# Fitting a minibinder to a DUF6314 surface

How can a small protein cover greasy side chains, satisfy an exposed strand edge and accommodate nearby charges all at once? That was the problem posed by this site on a DUF6314 domain-containing protein from Paracoccaceae. Every structure and outcome here was computed, with nothing measured at the bench.

Target sequence: MTRAITDFEGSWQISRSIDDRFGGQKAAFEGTATLIPCQDGSWKWEESGYLTLGEDAPIKATRIYYWRPAPPQIEVFFEDGRPFHSFDPSGADTAAHWCDPDDYRAQYEFKDWPQWQAIWRVKGPLKDYEMISRYTRA

Starting 68-residue binder: MTVEVDDDANEDLIALAWHMPPGIATVEIEPIRLDDEGRTIYRVRITHPRGPSLTLELNPEQLERLLR

The binder initially paired its fourth strand with target Lys60 and Thr62, and laid its first helix against target Ile18, Leu51, Leu53 and Tyr129. Each variant was built from, and compared with, the best design so far.

## 1. P22S

My reading of the prediction was that P22S strengthened binding. In the binder loop after the first helix, Pro22 had rested against target Pro101. Serine instead hydrogen-bonded to target Asp102, plausibly helping by offering a donor that proline lacks. The mutation was kept.

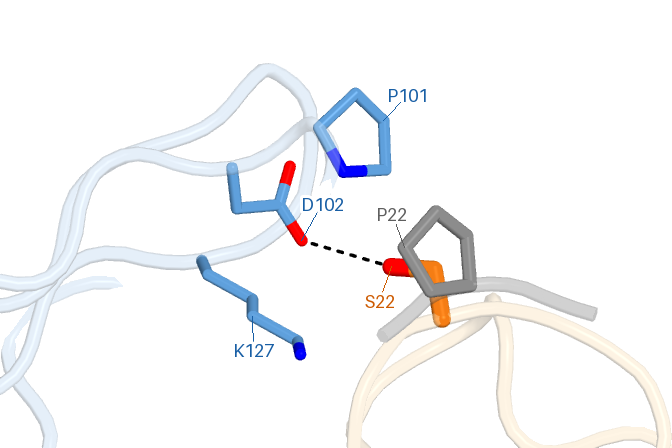
P22S near target Pro101, Asp102 and Lys127, with the old side chain gray, the new one orange and target residues blue. Each close-up shows one of several predicted models, with close polar atoms joined by dashes; the text goes by what most predictions agree on, which may be fewer bonds.

## 2. D12F

Computed against the best design so far, D12F came out positive for binding. The binder's loop aspartate had only grazed target Leu53, whereas phenylalanine packed against both Leu53 and Ile59. Covering these hydrocarbon side chains probably helped in this background, and Phe12 was carried forward.

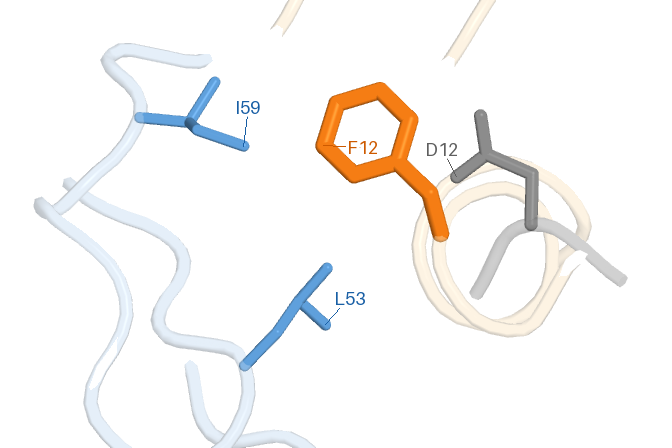
D12F beside target Leu53 and Ile59.

## 3. F12D+A17N+H19F

Binding was modelled for F12D+A17N+H19F, which hurt it badly. Binder position 12 lost its hydrophobic contacts. In the first helix, Asn17 added packing against target Lys127 and Tyr129, but Phe19 merely brushed target Arg63, giving up histidine's hydrogen bond to Tyr65 and packing against Phe84 and Trp120.

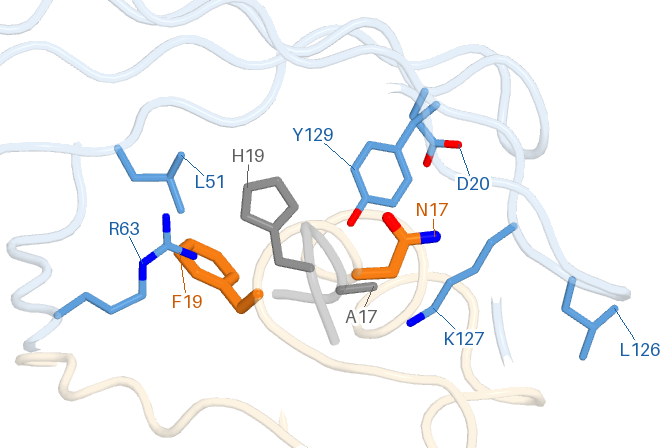
H19F and A17N near target Arg63, Lys127 and Tyr129, with the old binder overlaid on the new pose.

## 4. A17N

After A17N alone, predicted binding was reduced. Both residues made the same backbone hydrogen bond to target Tyr129, so the local contacts did not explain the decline. Farther away, binder Ser53 lost a backbone hydrogen bond to target Arg63.

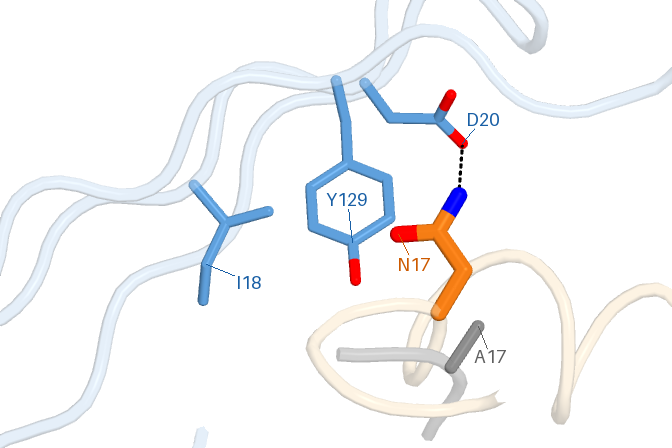
A17N beside target Ile18, Asp20 and Tyr129.

## 5. L13F+I14P+A17N

In our screen, L13F+I14P+A17N was predicted to weaken binding. Binder loop position 13 found no lasting partner with either side chain. In the helix, Pro14 kept isoleucine's contact with target Asp20 but lost Gln25, and binder position 17 lost its backbone hydrogen bond to target Tyr129. Having hurt alone, A17N may have contributed.

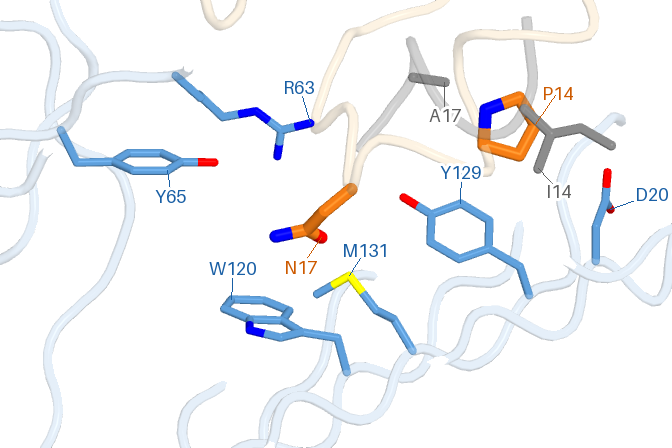
A17N and I14P near target Asp20 and Tyr129, with the old binder overlaid on the new pose.

## 6. P21H+R45N+E57M

The P21H+R45N+E57M variant's predicted affinity sank far below that of the best design so far. Binder Pro21 had touched target Trp98, binder Arg45 had formed a salt bridge with target Glu79, and binder Glu57 had paired backbones with target Lys60. The variant could not be placed reliably, leaving its contacts unknown.

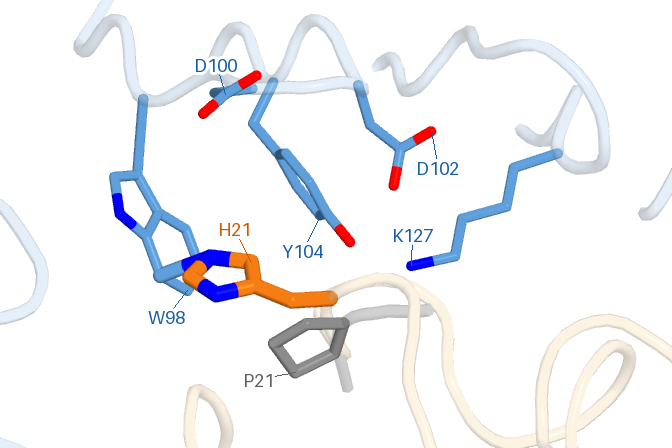
P21H near target Trp98, Asp100 and Tyr104.

## 7. I14P+A17N+H19F+M20E

I read the prediction for I14P+A17N+H19F+M20E as weaker binding. Binder Phe19 settled among target Phe84, Tyr104, Trp120 and Met131, and binder Asn17 hydrogen-bonded to target Arg63. However, the binder's Pro14 disengaged, Glu20 lacked methionine's backbone bond to target Tyr104, and Ser22 released target Asp102. Those losses may have outweighed the aromatic packing.

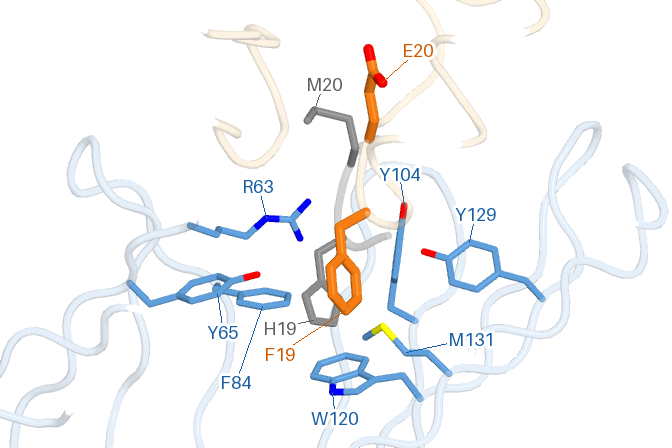
H19F and M20E near target Phe84, Tyr104, Trp120 and Met131.

## 8. E11H+P21R+E57R

Against the best design so far, the computed outcome of E11H+P21R+E57R was strongly negative. Binder loop residue Glu11 had hydrogen-bonded to target Gln25, but no dependable pose emerged to show the new contacts. Both variants that changed binder Pro21 and Glu57 ended this way, hinting that at least one of the pair mattered.

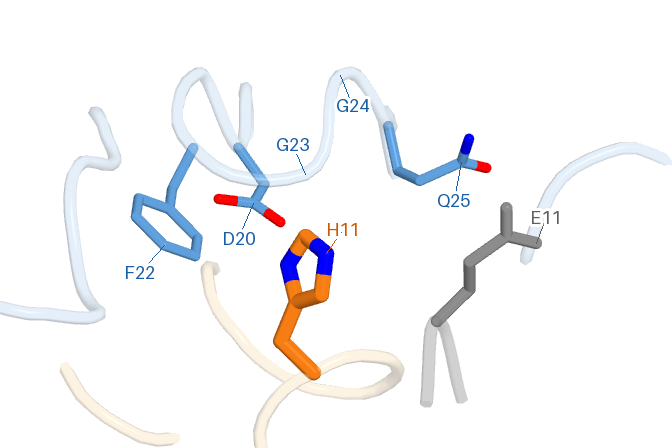
E11H near target Asp20, Phe22 and Gln25, with the variant overlaid on the earlier pose.

## 9. S22K

Binding was evaluated for S22K, which hurt it in the model. Binder Ser22 had held target Asp102 through side-chain and backbone hydrogen bonds, while lysine made no persistent contact. A short hydroxyl group apparently suited this spot better than a long side chain of complementary charge.

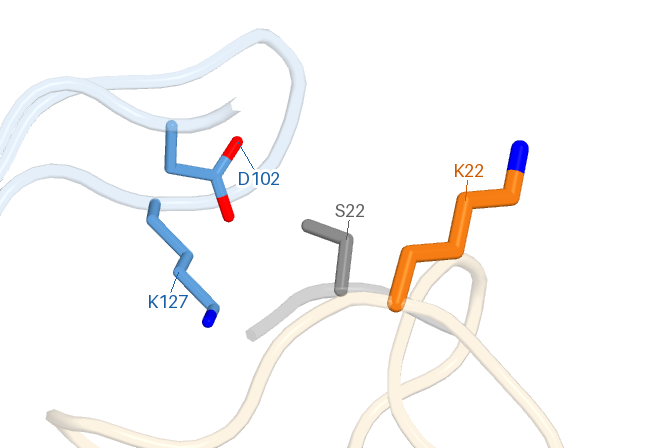
S22K beside target Asp102 and Lys127.

## 10. L13F+I14P+A15L+H19F

After L13F+I14P+A15L+H19F, predicted binding improved. Binder Phe13 reached target Phe22 and Leu126, binder Leu15 kept alanine's contacts with target Leu51 and Leu53, and binder Pro14 only skimmed the surface. Binder Phe19 traded histidine's partners for target Leu51, Arg63 and Met131.

All four mutations were kept. Three had appeared in losing combinations, so their value probably depended on context, and none could be credited alone.

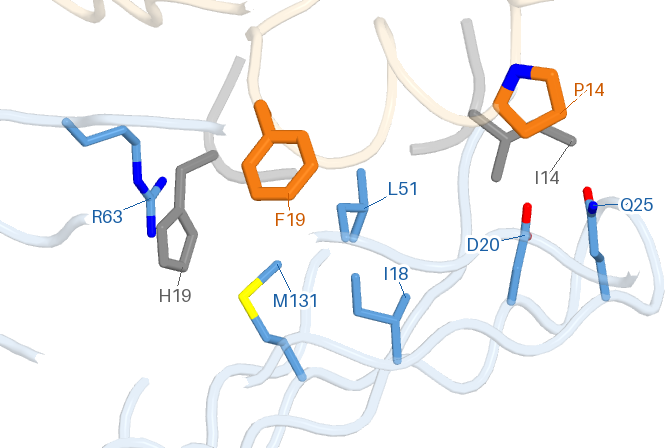
H19F and I14P near target Asp20, Leu51, Arg63 and Met131, with the old binder overlaid on the new pose.

## 11. P14D+F19D+R45N

In our screen, P14D+F19D+R45N was predicted to leave binding about unchanged. Binder Asp14 formed a salt bridge with target Lys127, while binder Asp19 exchanged hydrophobic contacts for a salt bridge with target Arg63 and a hydrogen bond to Tyr65. These gains may have offset the lost packing and the broken bridge from binder position 45 to target Glu79. The variant was not kept.

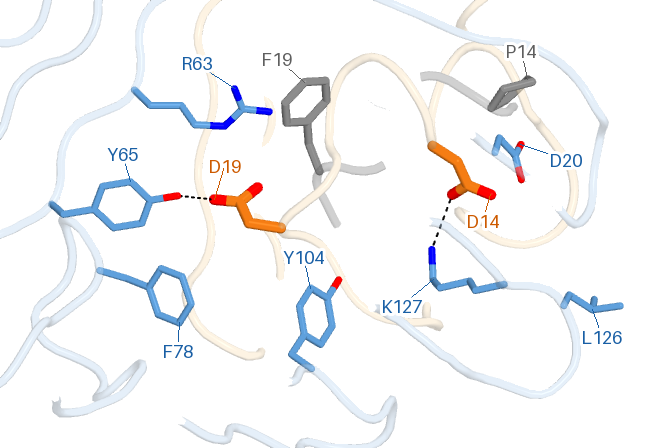
F19D and P14D near target Arg63, Tyr65 and Lys127.

## 12. V5S+F13L+F19K+R65K

The V5S+F13L+F19K+R65K variant's expected affinity fell far below that of the best design so far. The pose shifted, the packing of both replaced phenylalanines vanished, and binder position 5 lost its faint touch on target Lys127. Binder Lys65 preserved the salt bridge to target Asp56. Lysine at 19 may have been unwelcome near target Arg63, though it was not tested alone.

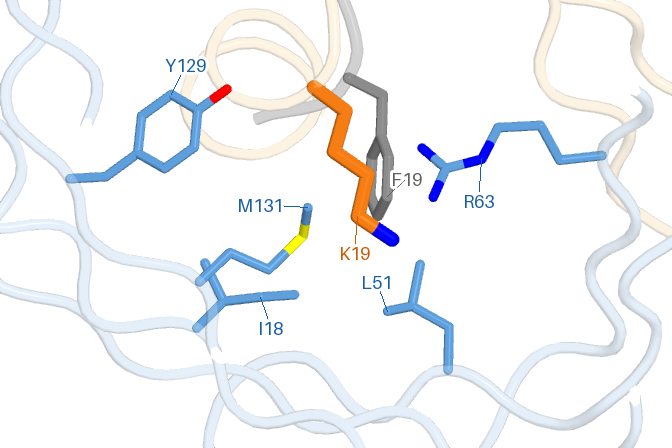
F19K near target Leu51, Arg63, Tyr129 and Met131.

## 13. L15D+M20Q+R45Y+R50K

My reading of the model was that L15D+M20Q+R45Y+R50K greatly weakened binding. Binder Asp15 gave up target Leu51 and brought a like charge near target Asp20, probably a poor exchange. Binder Tyr45 reduced the salt bridge with target Glu79 to a hydrogen bond, and binder Lys50 left target Asp100 for Cys99. Binder Gln20 retained the backbone bond to target Lys127.

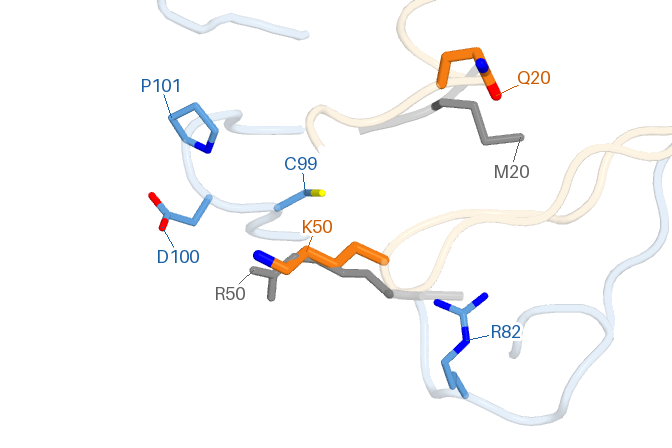
R50K and M20Q near target Arg82, Cys99 and Asp100.

## 14. F12D

Computed against the best design so far, F12D was essentially flat for binding and was not kept. Binder Asp12 only brushed target Gln25, but neighbouring binder Phe13 took over the contact with target Ile59. That handover could explain why Phe12, useful earlier, had become dispensable.

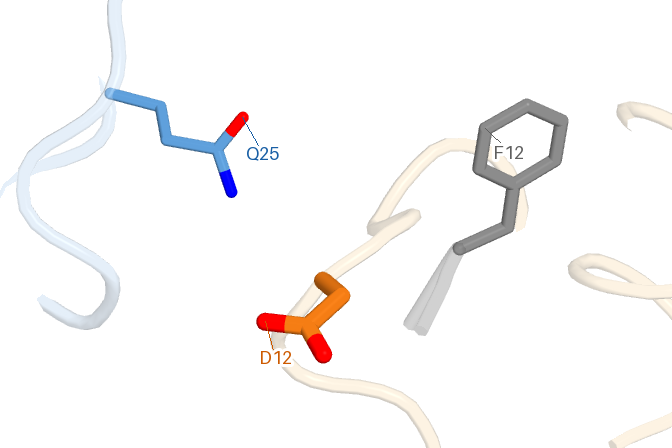
F12D beside target Gln25, with the old binder overlaid on the new pose.

## 15. F19W

Binding was modelled for F19W, which hurt it severely. Phenylalanine had packed against target Leu51, Arg63 and Met131, whereas tryptophan made only glancing contact with Arg63 and Tyr104. Binder Ala17 and Trp18 also lost hydrogen bonds, suggesting that the larger ring disturbed the seating of the helix.

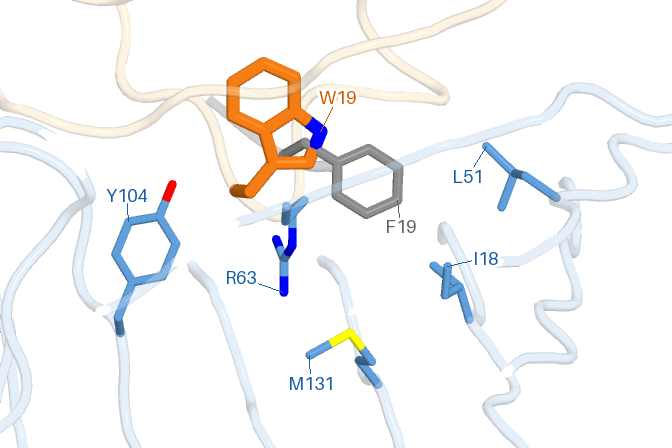
F19W among target Leu51, Arg63, Tyr104 and Met131.

## 16. D7V+F12D+A17N

After D7V+F12D+A17N, modelled binding improved. In the binder loop, Val7 just reached target Lys127, Asp12 gave up phenylalanine's contact with target Ile59, and Asp8 gained a salt bridge to target Lys127. Binder Asn17 kept alanine's backbone bond to that lysine and added a hydrogen bond to the backbone of target Leu126.

Asparagine had hurt earlier, so the remodelled helix may have offered it a partner, although its contribution was not isolated. All three mutations were kept.

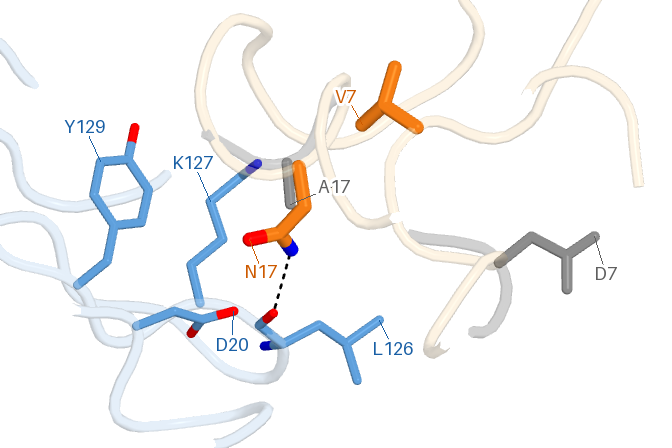
A17N and D7V near target Leu126, Lys127 and Tyr129.

## 17. D12Y+N17P+W18D+L54I

In our screen, D12Y+N17P+W18D+L54I was predicted to weaken binding sharply. Binder Trp18 had spanned target Ile18, Asp20, Gln25, Ala27, Leu53 and Tyr129, and aspartate's salt bridge to target Arg63 was probably poor compensation. Binder Pro17 moved from target Leu126 and Lys127 to Ile18 and Tyr129. Binder Tyr12 picked up target Leu53, while Ile54, on the binder's fourth strand, loosened its contact with target Arg63.

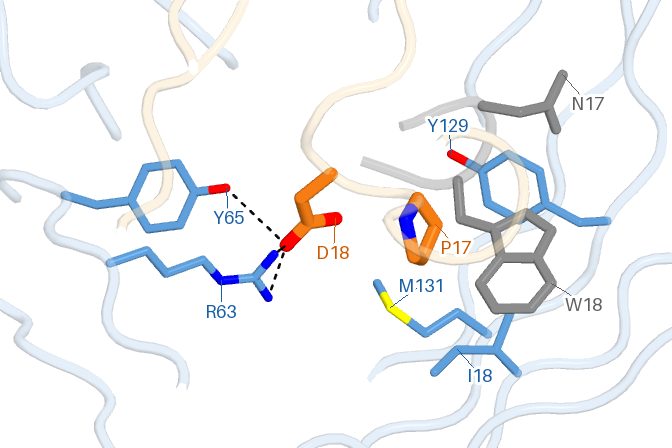
W18D and N17P near target Ile18, Arg63 and Tyr129, with the old binder overlaid on the new pose.

## 18. R65K

The R65K variant's predicted affinity stayed roughly level with that of the best design so far, and it was not kept. On the binder's second helix, arginine's salt bridge to target Asp56 dwindled to a light touch, suggesting that this bridge contributed little.

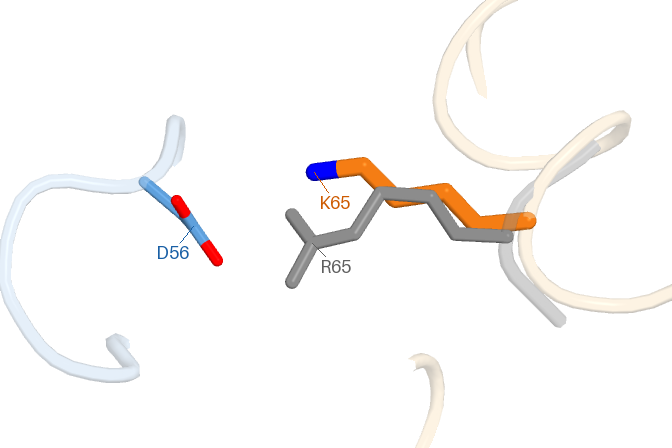
R65K beside target Asp56.

## What the predictions favored

Variant 16 was the best overall, with a confidently modelled interface and far better predicted binding than the start. It carried D7V+L13F+I14P+A15L+A17N+H19F+P22S.

Final sequence: MTVEVDVDANEDFPLLNWFMPSGIATVEIEPIRLDDEGRTIYRVRITHPRGPSLTLELNPEQLERLLR

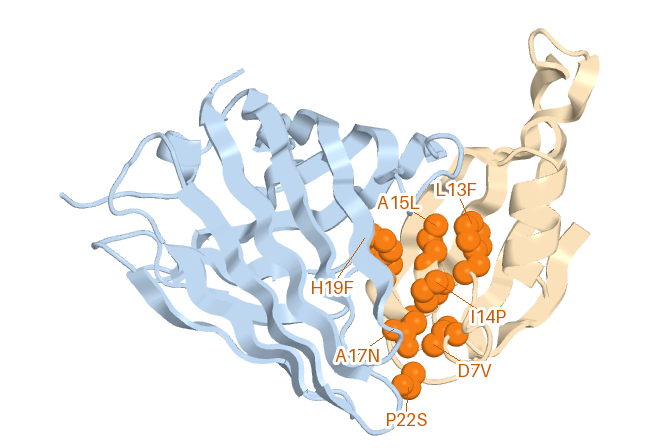
The final complex, with the target pale blue, the binder pale orange and side chains that differ from the start as orange spheres.

The predictions favored a hydrophobic face on the binder's first helix, with Leu15 against target Leu51, Trp18 spread across the sheet and Phe19 beside target Met131. They also favored a phenylalanine at binder position 12 or 13 to cover target Leu53 and Ile59, and one appeared sufficient.

Around that core, the favored binder paired Thr55 and Glu57 with the target's strand edge, rested Pro21 on target Trp98, and offered Ser22, Arg45 and Arg50 to target Asp102, Glu79 and Asp100, respectively. Binder Asn17 was favored only in combination with other mutations.

The clearest things to avoid in the binder were tryptophan at 19 and lysine at 22, each predicted to hurt alone. Combined mutations also cast suspicion on aspartate at 15 or 18, lysine at 19, and replacing Pro21 and Glu57 together.